Reading substitutions in a minibinder against TusB

The target is TusB, a subunit of a sulfurtransferase complex from Buchnera aphidicola.

Target sequence: MLHTLMQSPFKTDMTSLLHFLKPADDFLALQDGVLVSFKKNFFLKLLLTSNANLYVLDADLKARGLINKASDSFLKITYKDFISLTKINKIQMNW

Starting binder, 84 residues: SNPYGLTKEDLKDGFVEMAVAAYEAGMLDSLEEVYEAVLRMYEEAKEVLESIPELQDLADSLNPELVEEYLEEIKAEIEKRRNQ

The predicted pose of the binder on its target:
């Protein structure tokens, strides 16, 4: 399953997100959602325990000046990689 | 024992530094938006921590007085970075 986050953690039901995220799911942060990859993000250690594959859109990090503040636990991906994720995953959930 | 390795410093960093980062990234346009966002984050963080038995002590330490301290630090940091 592909989970996408386009809103900042401040505007997101993080409690539900953390409960639905399963091992081997793909999780992609994009737009304002890229803040979830912040090294000091409160929810980060909880996200890491999910064992989901964590991705963040590189372009959206750059646009917000966050490229050097993102945790190395998130793989920075291109827009082409994002399209590939949508093709691989038949089920998607937007947060 | 805390299997997540979450500390009081992680809690403070998650409120103060993340709110400042969001403001500087243009996700929050005013101190009023920052305050509203932090108060919503407080409610979410409290709910998450209370849902995890191993984190009850950390949940109990997160209270309105502590959140007010975080808001003051956030305001001071934002004003420091804006002020020249």
């Amino acid at each position: 399953m592909l989970h996408t986050l386009m809103q900042s953690p401040f505007k997101t039901d993080m409690t539900s997100l953390l409960h639905f995220l399963k091992p081997a799911d793909d999780f992609l942060a994009l737009q304002d959602g890229v803040l979830v990859s912040f090294k000091k993000n409160f929810f980060l250690k909880l996200l890491l325990t999910s064992n989901a594959n964590l991705y963040v859109l590189d372009a959206d990090l750059k646009a917000r000046g966050l490229i050097n503040k993102a945790s190395d636990s998130f793989l920075k991906i291109t827009y082409k990689d994002f399209i590939s994720l949508t093709k691989i995953n038949k089920i998607q959930m937007n947060w | 024992s805390n299997p997540y390795g979450l500390t009081k410093e992680d809690l403070k960093d998650g409120f103060v530094e993340m709110a400042v980062a969001a403001y500087e990234a243009g996700m929050l346009d005013s101190l009023e938006e920052v305050y509203e966002a932090v108060l919503r984050m407080y409610e979410e963080a409290k709910e998450v921590l209370e849902s995890i038995p191993e984190l009850q002590d950390l949940a109990d330490s997160l209270n309105p007085e502590l959140v007010e301290e975080y808001l003051e630090e956030i305001k001071a940091e934002i004003e420091k970075r804006r002020n020249q």

The site on the target combines loop residues, including Pro9, Phe10, Asp13, Phe38 and Lys40, with helical residues such as Thr15, Phe42, Phe43, Lys45 and Leu46. All structures and verdicts here come from computation, with no affinity measured. Each mutant carries substitutions in the binder and is compared with the parent, the best design so far.

What happens with A37T, E44M, E47Q and V48L, all in helix 2?

Prediction: The set is expected to hurt. Met44 packs against target Met14 and Phe43 but gives up Glu44's hydrogen bonds to Thr15 and the nearby backbone, a plausible cost. Gln47 loses target Thr15, Leu48 trades target Phe43 for Phe42 and Leu46, and Thr37 stays on target Phe10.

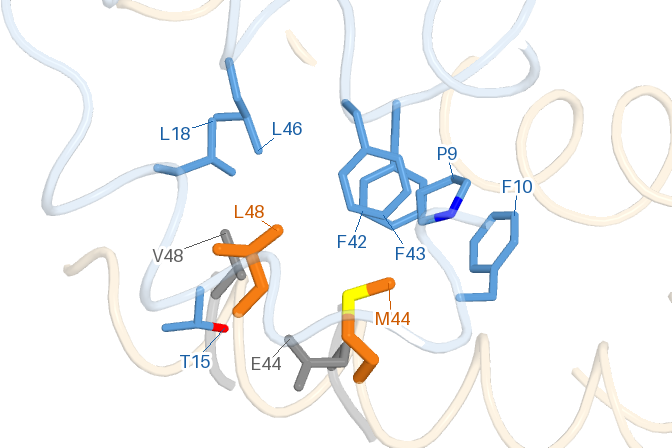
E44M and V48L near target Thr15, Phe42, Phe43 and Leu46, with old side chains gray, new ones orange and target residues blue. The close-ups each come from a single predicted structure, whose polar contacts are dashed; a bond that most other predictions lack is treated as absent in the text.

How do A21L and A25K in helix 1 fare with E44D and A45E in helix 2?

Prediction: Predicted affinity decreases. Leu21 adds contact with target Leu35 and Lys69, and Lys25 hydrogen bonds to the backbone of target Arg64. However, the shorter Asp44 loses the glutamate's hydrogen bonds while staying near the like charge of target Asp13, and Glu45 puts a charge against target Phe42. Either could outweigh the gains.

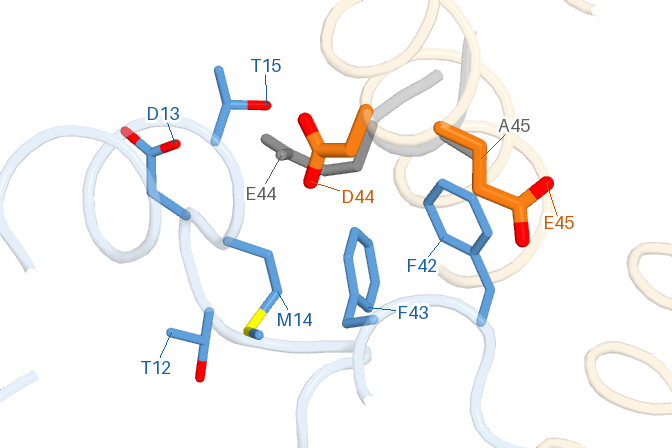
E44D and A45E with target Asp13, Met14, Thr15 and Phe42.

What about M18Q in helix 1, with E44K and L49M?

Prediction: This mutant is predicted to be severely damaging. The binder's Met18 lies among target Pro9, Phe10, Leu35, Phe38 and Asn41. Glutamine keeps all but Pro9, though its polar amide probably suits this greasy patch poorly. Lys44 only grazes the target, and Met49 retains target Phe42.

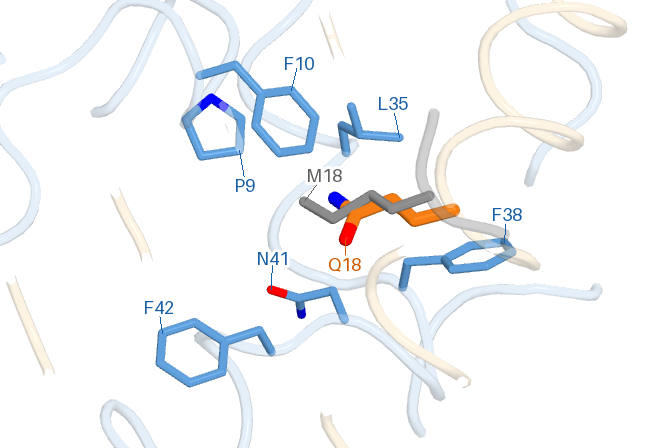
M18Q among target Pro9, Phe10, Leu35 and Phe38.

What follows from Y4L, D10Q, A22W and M41Y?

Prediction: These substitutions are expected to hurt greatly, and the mutant cannot be placed reliably on the target. In the parent, Tyr4 rests on target Leu46 and Thr49, Asp10 pairs with target Lys45, and Ala22 and Met41 both touch target Phe10. Large rings at 22 and 41 may crowd that phenylalanine, but the culprit is uncertain.

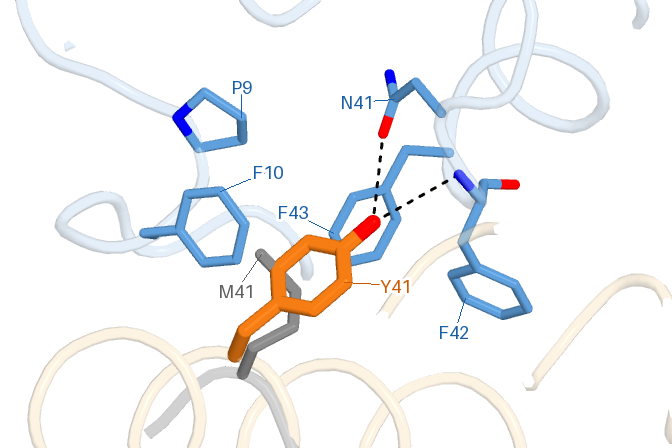
M41Y beside target Pro9, Phe10 and Phe42.

What does A37L do alone?

Prediction: Predicted affinity falls. Leucine touches target Phe10 as alanine did, but the binder's Ala22 loses that ring and its Ala25 loses target Arg64. Despite a new salt bridge from Glu17 to target Lys69, the extra bulk seems to disturb the fit.

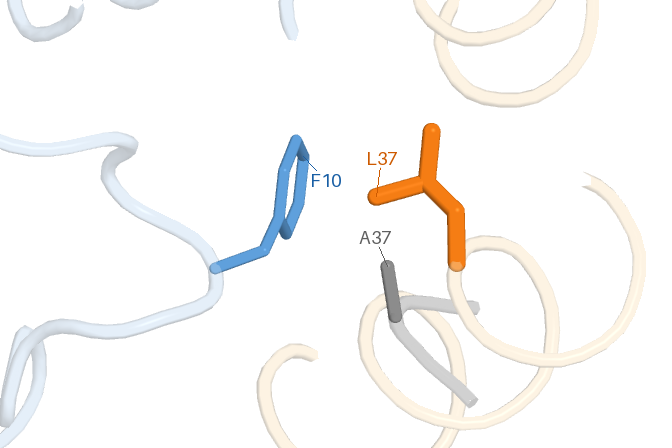
A37L against target Phe10.

How does the binder respond to E17K, M18G and E47A?

Prediction: Predicted affinity drops sharply, and no dependable pose emerges. Glycine removes the side chain lying between target Phe10 and Phe38 and may loosen helix 1. Lys17 reverses the charge that paired with target Lys40, while Ala47 shortens a side chain that touched target Thr15. Their effects cannot be separated.

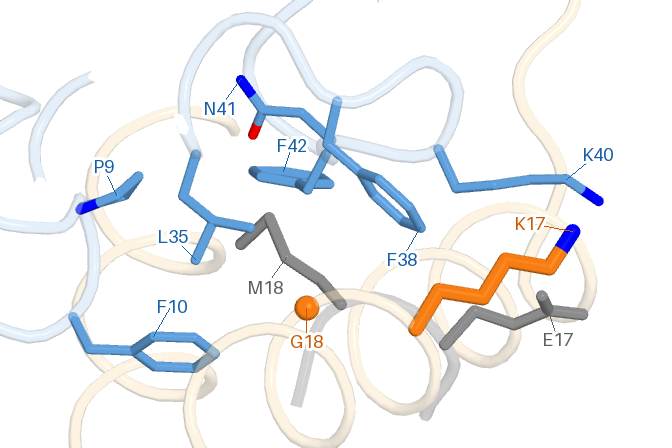
M18G and E17K laid onto the parent's pose, near target Phe10, Phe38 and Lys40.

Does Y4F, in the N-terminal loop, make a difference?

Prediction: It is predicted to be tolerated, with little change. Phenylalanine covers target Leu46 and Thr49 just as tyrosine does, so the hydroxyl appears dispensable.

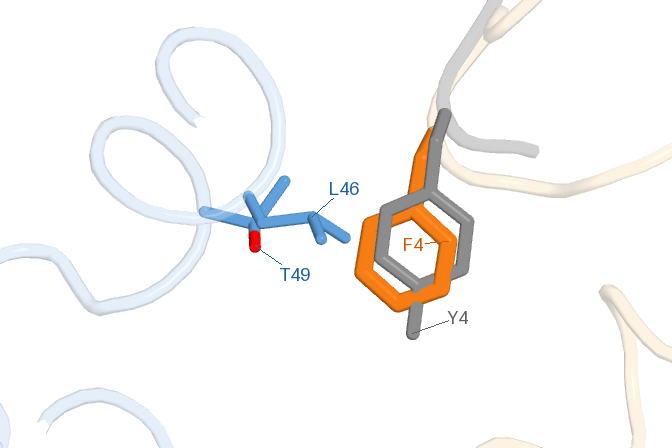
Y4F over target Leu46 and Thr49.

What is the effect of E44R by itself?

Prediction: It is expected to hurt. A positive charge might seem a good match for target Asp13, but Arg44 forms no salt bridge there. It hydrogen bonds to the backbone of target Thr12, abandoning Met14 and Thr15. Backbone NH groups at the start of a helix welcome a carboxylate, which may be why glutamate fits despite the neighboring acid.

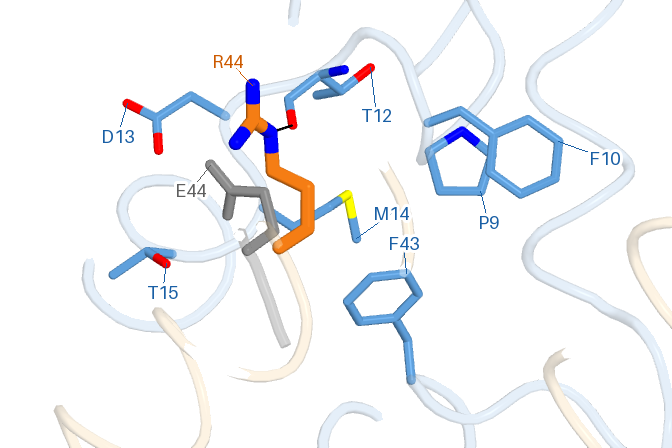
E44R near target Thr12, Asp13, Met14 and Thr15.

What if M18G comes with R40K, E47D and L49S?

Prediction: The combination is predicted to be highly damaging, and its binding mode is unresolved. The parent's Arg40 brushes target Phe10, and its Glu47 touches target Thr15. Removing the hydrophobic Met18 and Leu49, which meet target Phe38 and Phe42 respectively, seems the likelier cause.

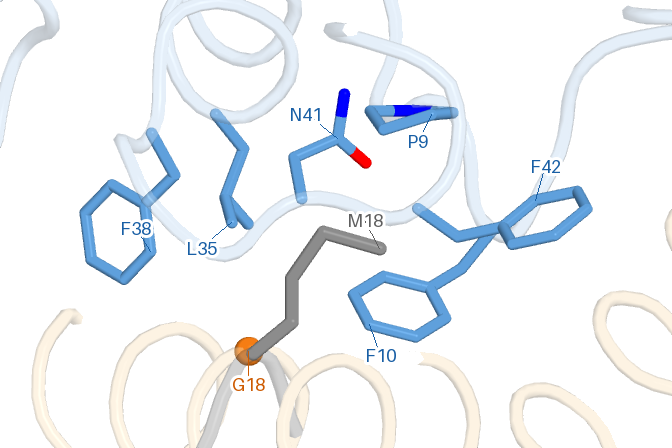
M18G with target Phe10, Leu35 and Phe38.

How do D10R, E47G and V48L work together?

Prediction: Predicted affinity increases, and this mutant becomes the parent. Arg10 gives up the salt bridge to target Lys45, and Gly47 lets go of target Thr15. Leu48 keeps target Thr15 and Phe43, exchanging Leu18 for Leu46. Elsewhere, the binder's Arg40 gains a hydrogen bond to the backbone of target Pro9, and Glu44 packs against target Met14. Helix 2 may sit better, but no single substitution earns the credit, and V48L also appeared in a mutant predicted to be weaker.

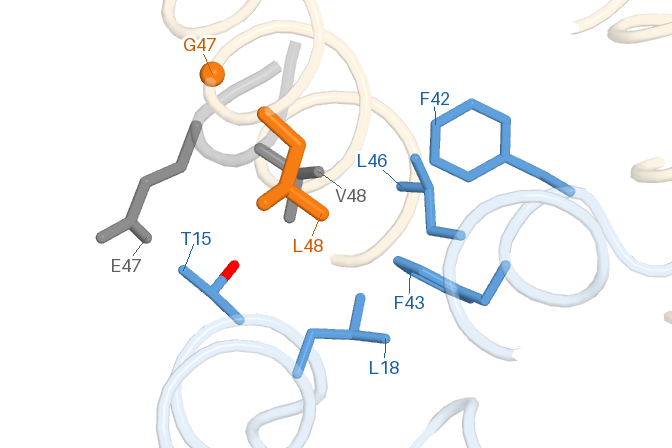
V48L and E47G near target Thr15, Phe43 and Leu46.

What comes of L28E, in a loop, with E44R and L49V?

Prediction: Together they are expected to hurt. Glu28 loses leucine's packing on target Phe10, while Val49 keeps target Phe42. Arg44 again leaves target Met14 and Thr15 for the Thr12 backbone, and the binder's Arg40 loses its hydrogen bonds to that same loop. Perhaps the arginines compete.

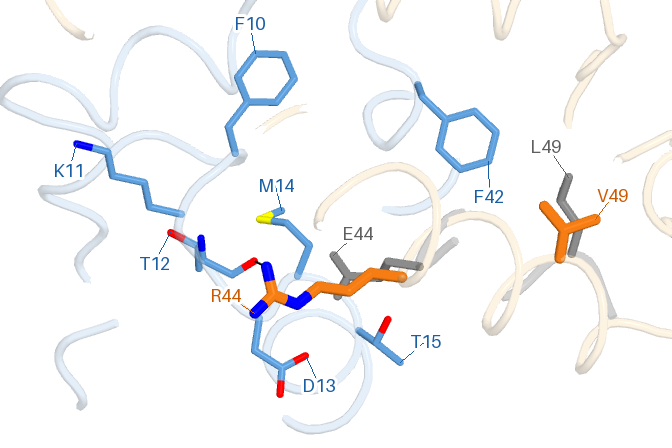
E44R and L49V with target Thr12, Met14, Thr15 and Phe42.

What does A45V change?

Prediction: Predicted affinity stays about level, so the parent keeps alanine. Valine holds target Phe42 and also reaches Phe43. There seems to be room for it, but added contact need not bring a benefit.

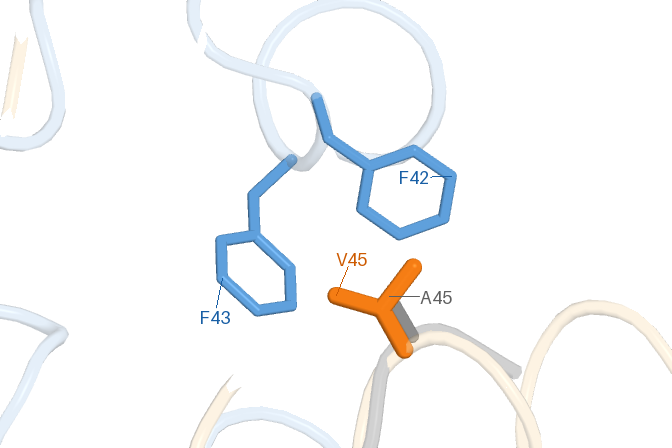
A45V beside target Phe42 and Phe43.

And L49F, further along helix 2?

Prediction: It is predicted to be advantageous and is carried forward. The ring's own contacts do not explain this, since it only skims target Leu46 in this model, whereas leucine packed against Phe42. The binder's Phe15 and Met18 now meet target Phe42, and Ala19 meets target Phe10, suggesting an indirect gain through helix 1.

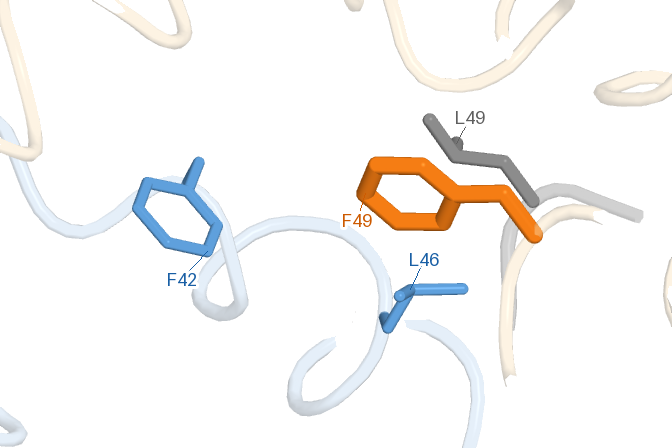
L49F near target Phe42 and Leu46.

How does Y4F behave in this parent?

Prediction: The expected effect is neutral, and the parent stands. The ring keeps target Lys45 and Leu46 and loses Thr49, with no apparent need for the hydroxyl.

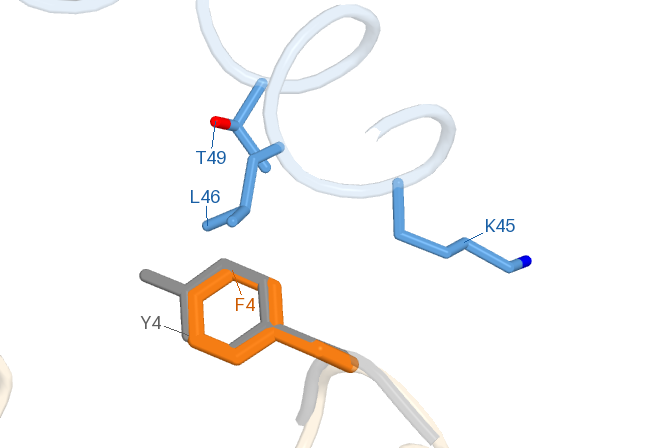
Y4F with target Lys45, Leu46 and Thr49.

What if Y4F is joined by P3S, R10D and Y35E?

Prediction: The set is expected to help, giving a new parent. Asp10 restores the salt bridge to target Lys45, which also regains a backbone hydrogen bond with the binder's Gly5. Phe4 lies on target Leu46 and Thr49. Positions 3 and 35 make no lasting target contact before or after. The restored charge pair is a plausible contributor, though it is not tested alone.

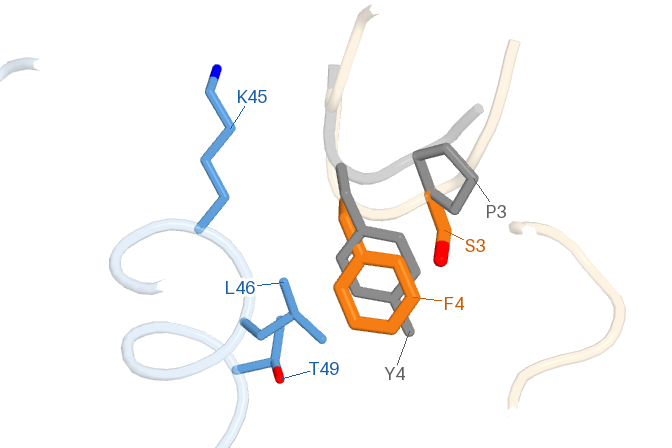
Y4F and P3S near target Lys45, Leu46 and Thr49.

What results from F15E, E17Q and L28I?

Prediction: Predicted affinity decreases steeply, and the parent is kept. Glu15 hydrogen bonds to the backbone of target Phe42, but replaces an aromatic partner for that ring with a charge, probably a poor trade. Gln17 loses target Lys40 and scarcely reaches Phe38, while Ile28 packs against target Phe10. The binder's Asp10 switches from target Lys45 to Lys40.

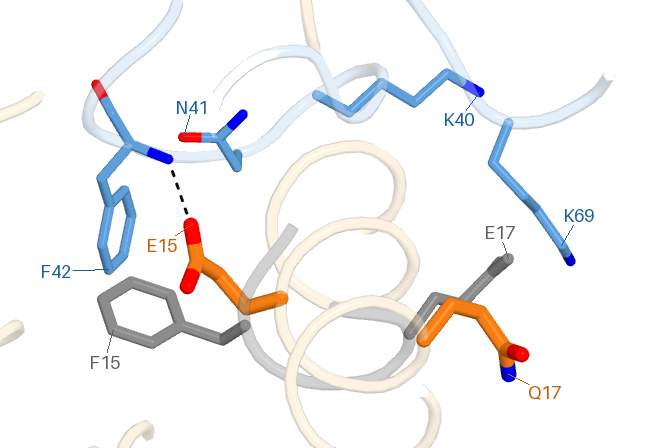
F15E and E17Q near target Lys40, Asn41 and Phe42, with the parent laid onto the mutant's pose.

The best design overall carries P3S, Y4F, Y35E, E47G, V48L and L49F, with position 10 back to aspartate. It is predicted to bind far better than the start, and its interface is modelled with confidence.

Final sequence: SNSFGLTKEDLKDGFVEMAVAAYEAGMLDSLEEVEEAVLRMYEEAKGLFESIPELQDLADSLNPELVEEYLEEIKAEIEKRRNQ

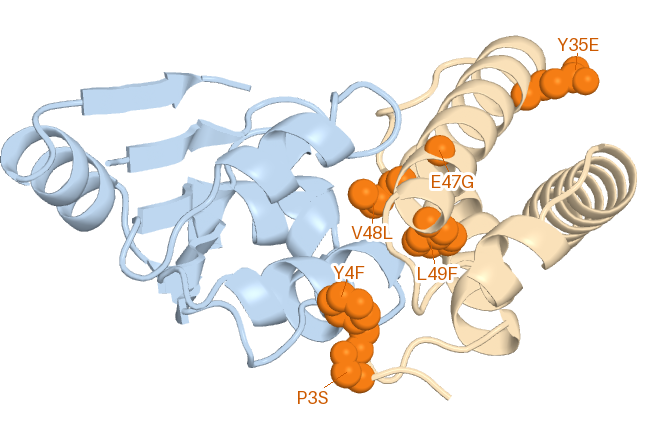
The final complex, with the target pale blue, the binder pale orange and side chains that differ from the start as orange spheres.

The predictions favor a binder that wraps the target's phenylalanines in hydrophobic side chains. Met18 spans target Phe10 and Phe38, and Met41 reaches target Phe10, Phe42 and Phe43. Leu11, Phe15 and, in the final model, Phe49 surround target Phe42, while Leu48 meets target Phe43. Small residues are favored at binder positions 22 and 37 beside target Phe10, position 45 accepts alanine or valine, and either phenylalanine or tyrosine at 4 covers target Leu46.

Among polar residues, the predictions favor Glu44 for hydrogen bonding to target Thr15 and the adjacent backbone. Arg40 engages the backbone of the target's Phe10 loop, and Asp10 pairs with target Lys45, although that bridge appears optional. They argue against replacing Glu44 or enlarging Ala37 to leucine. Glycine or polar residues in place of Met18 or Phe15 also look best avoided, though that evidence comes only from combined substitutions.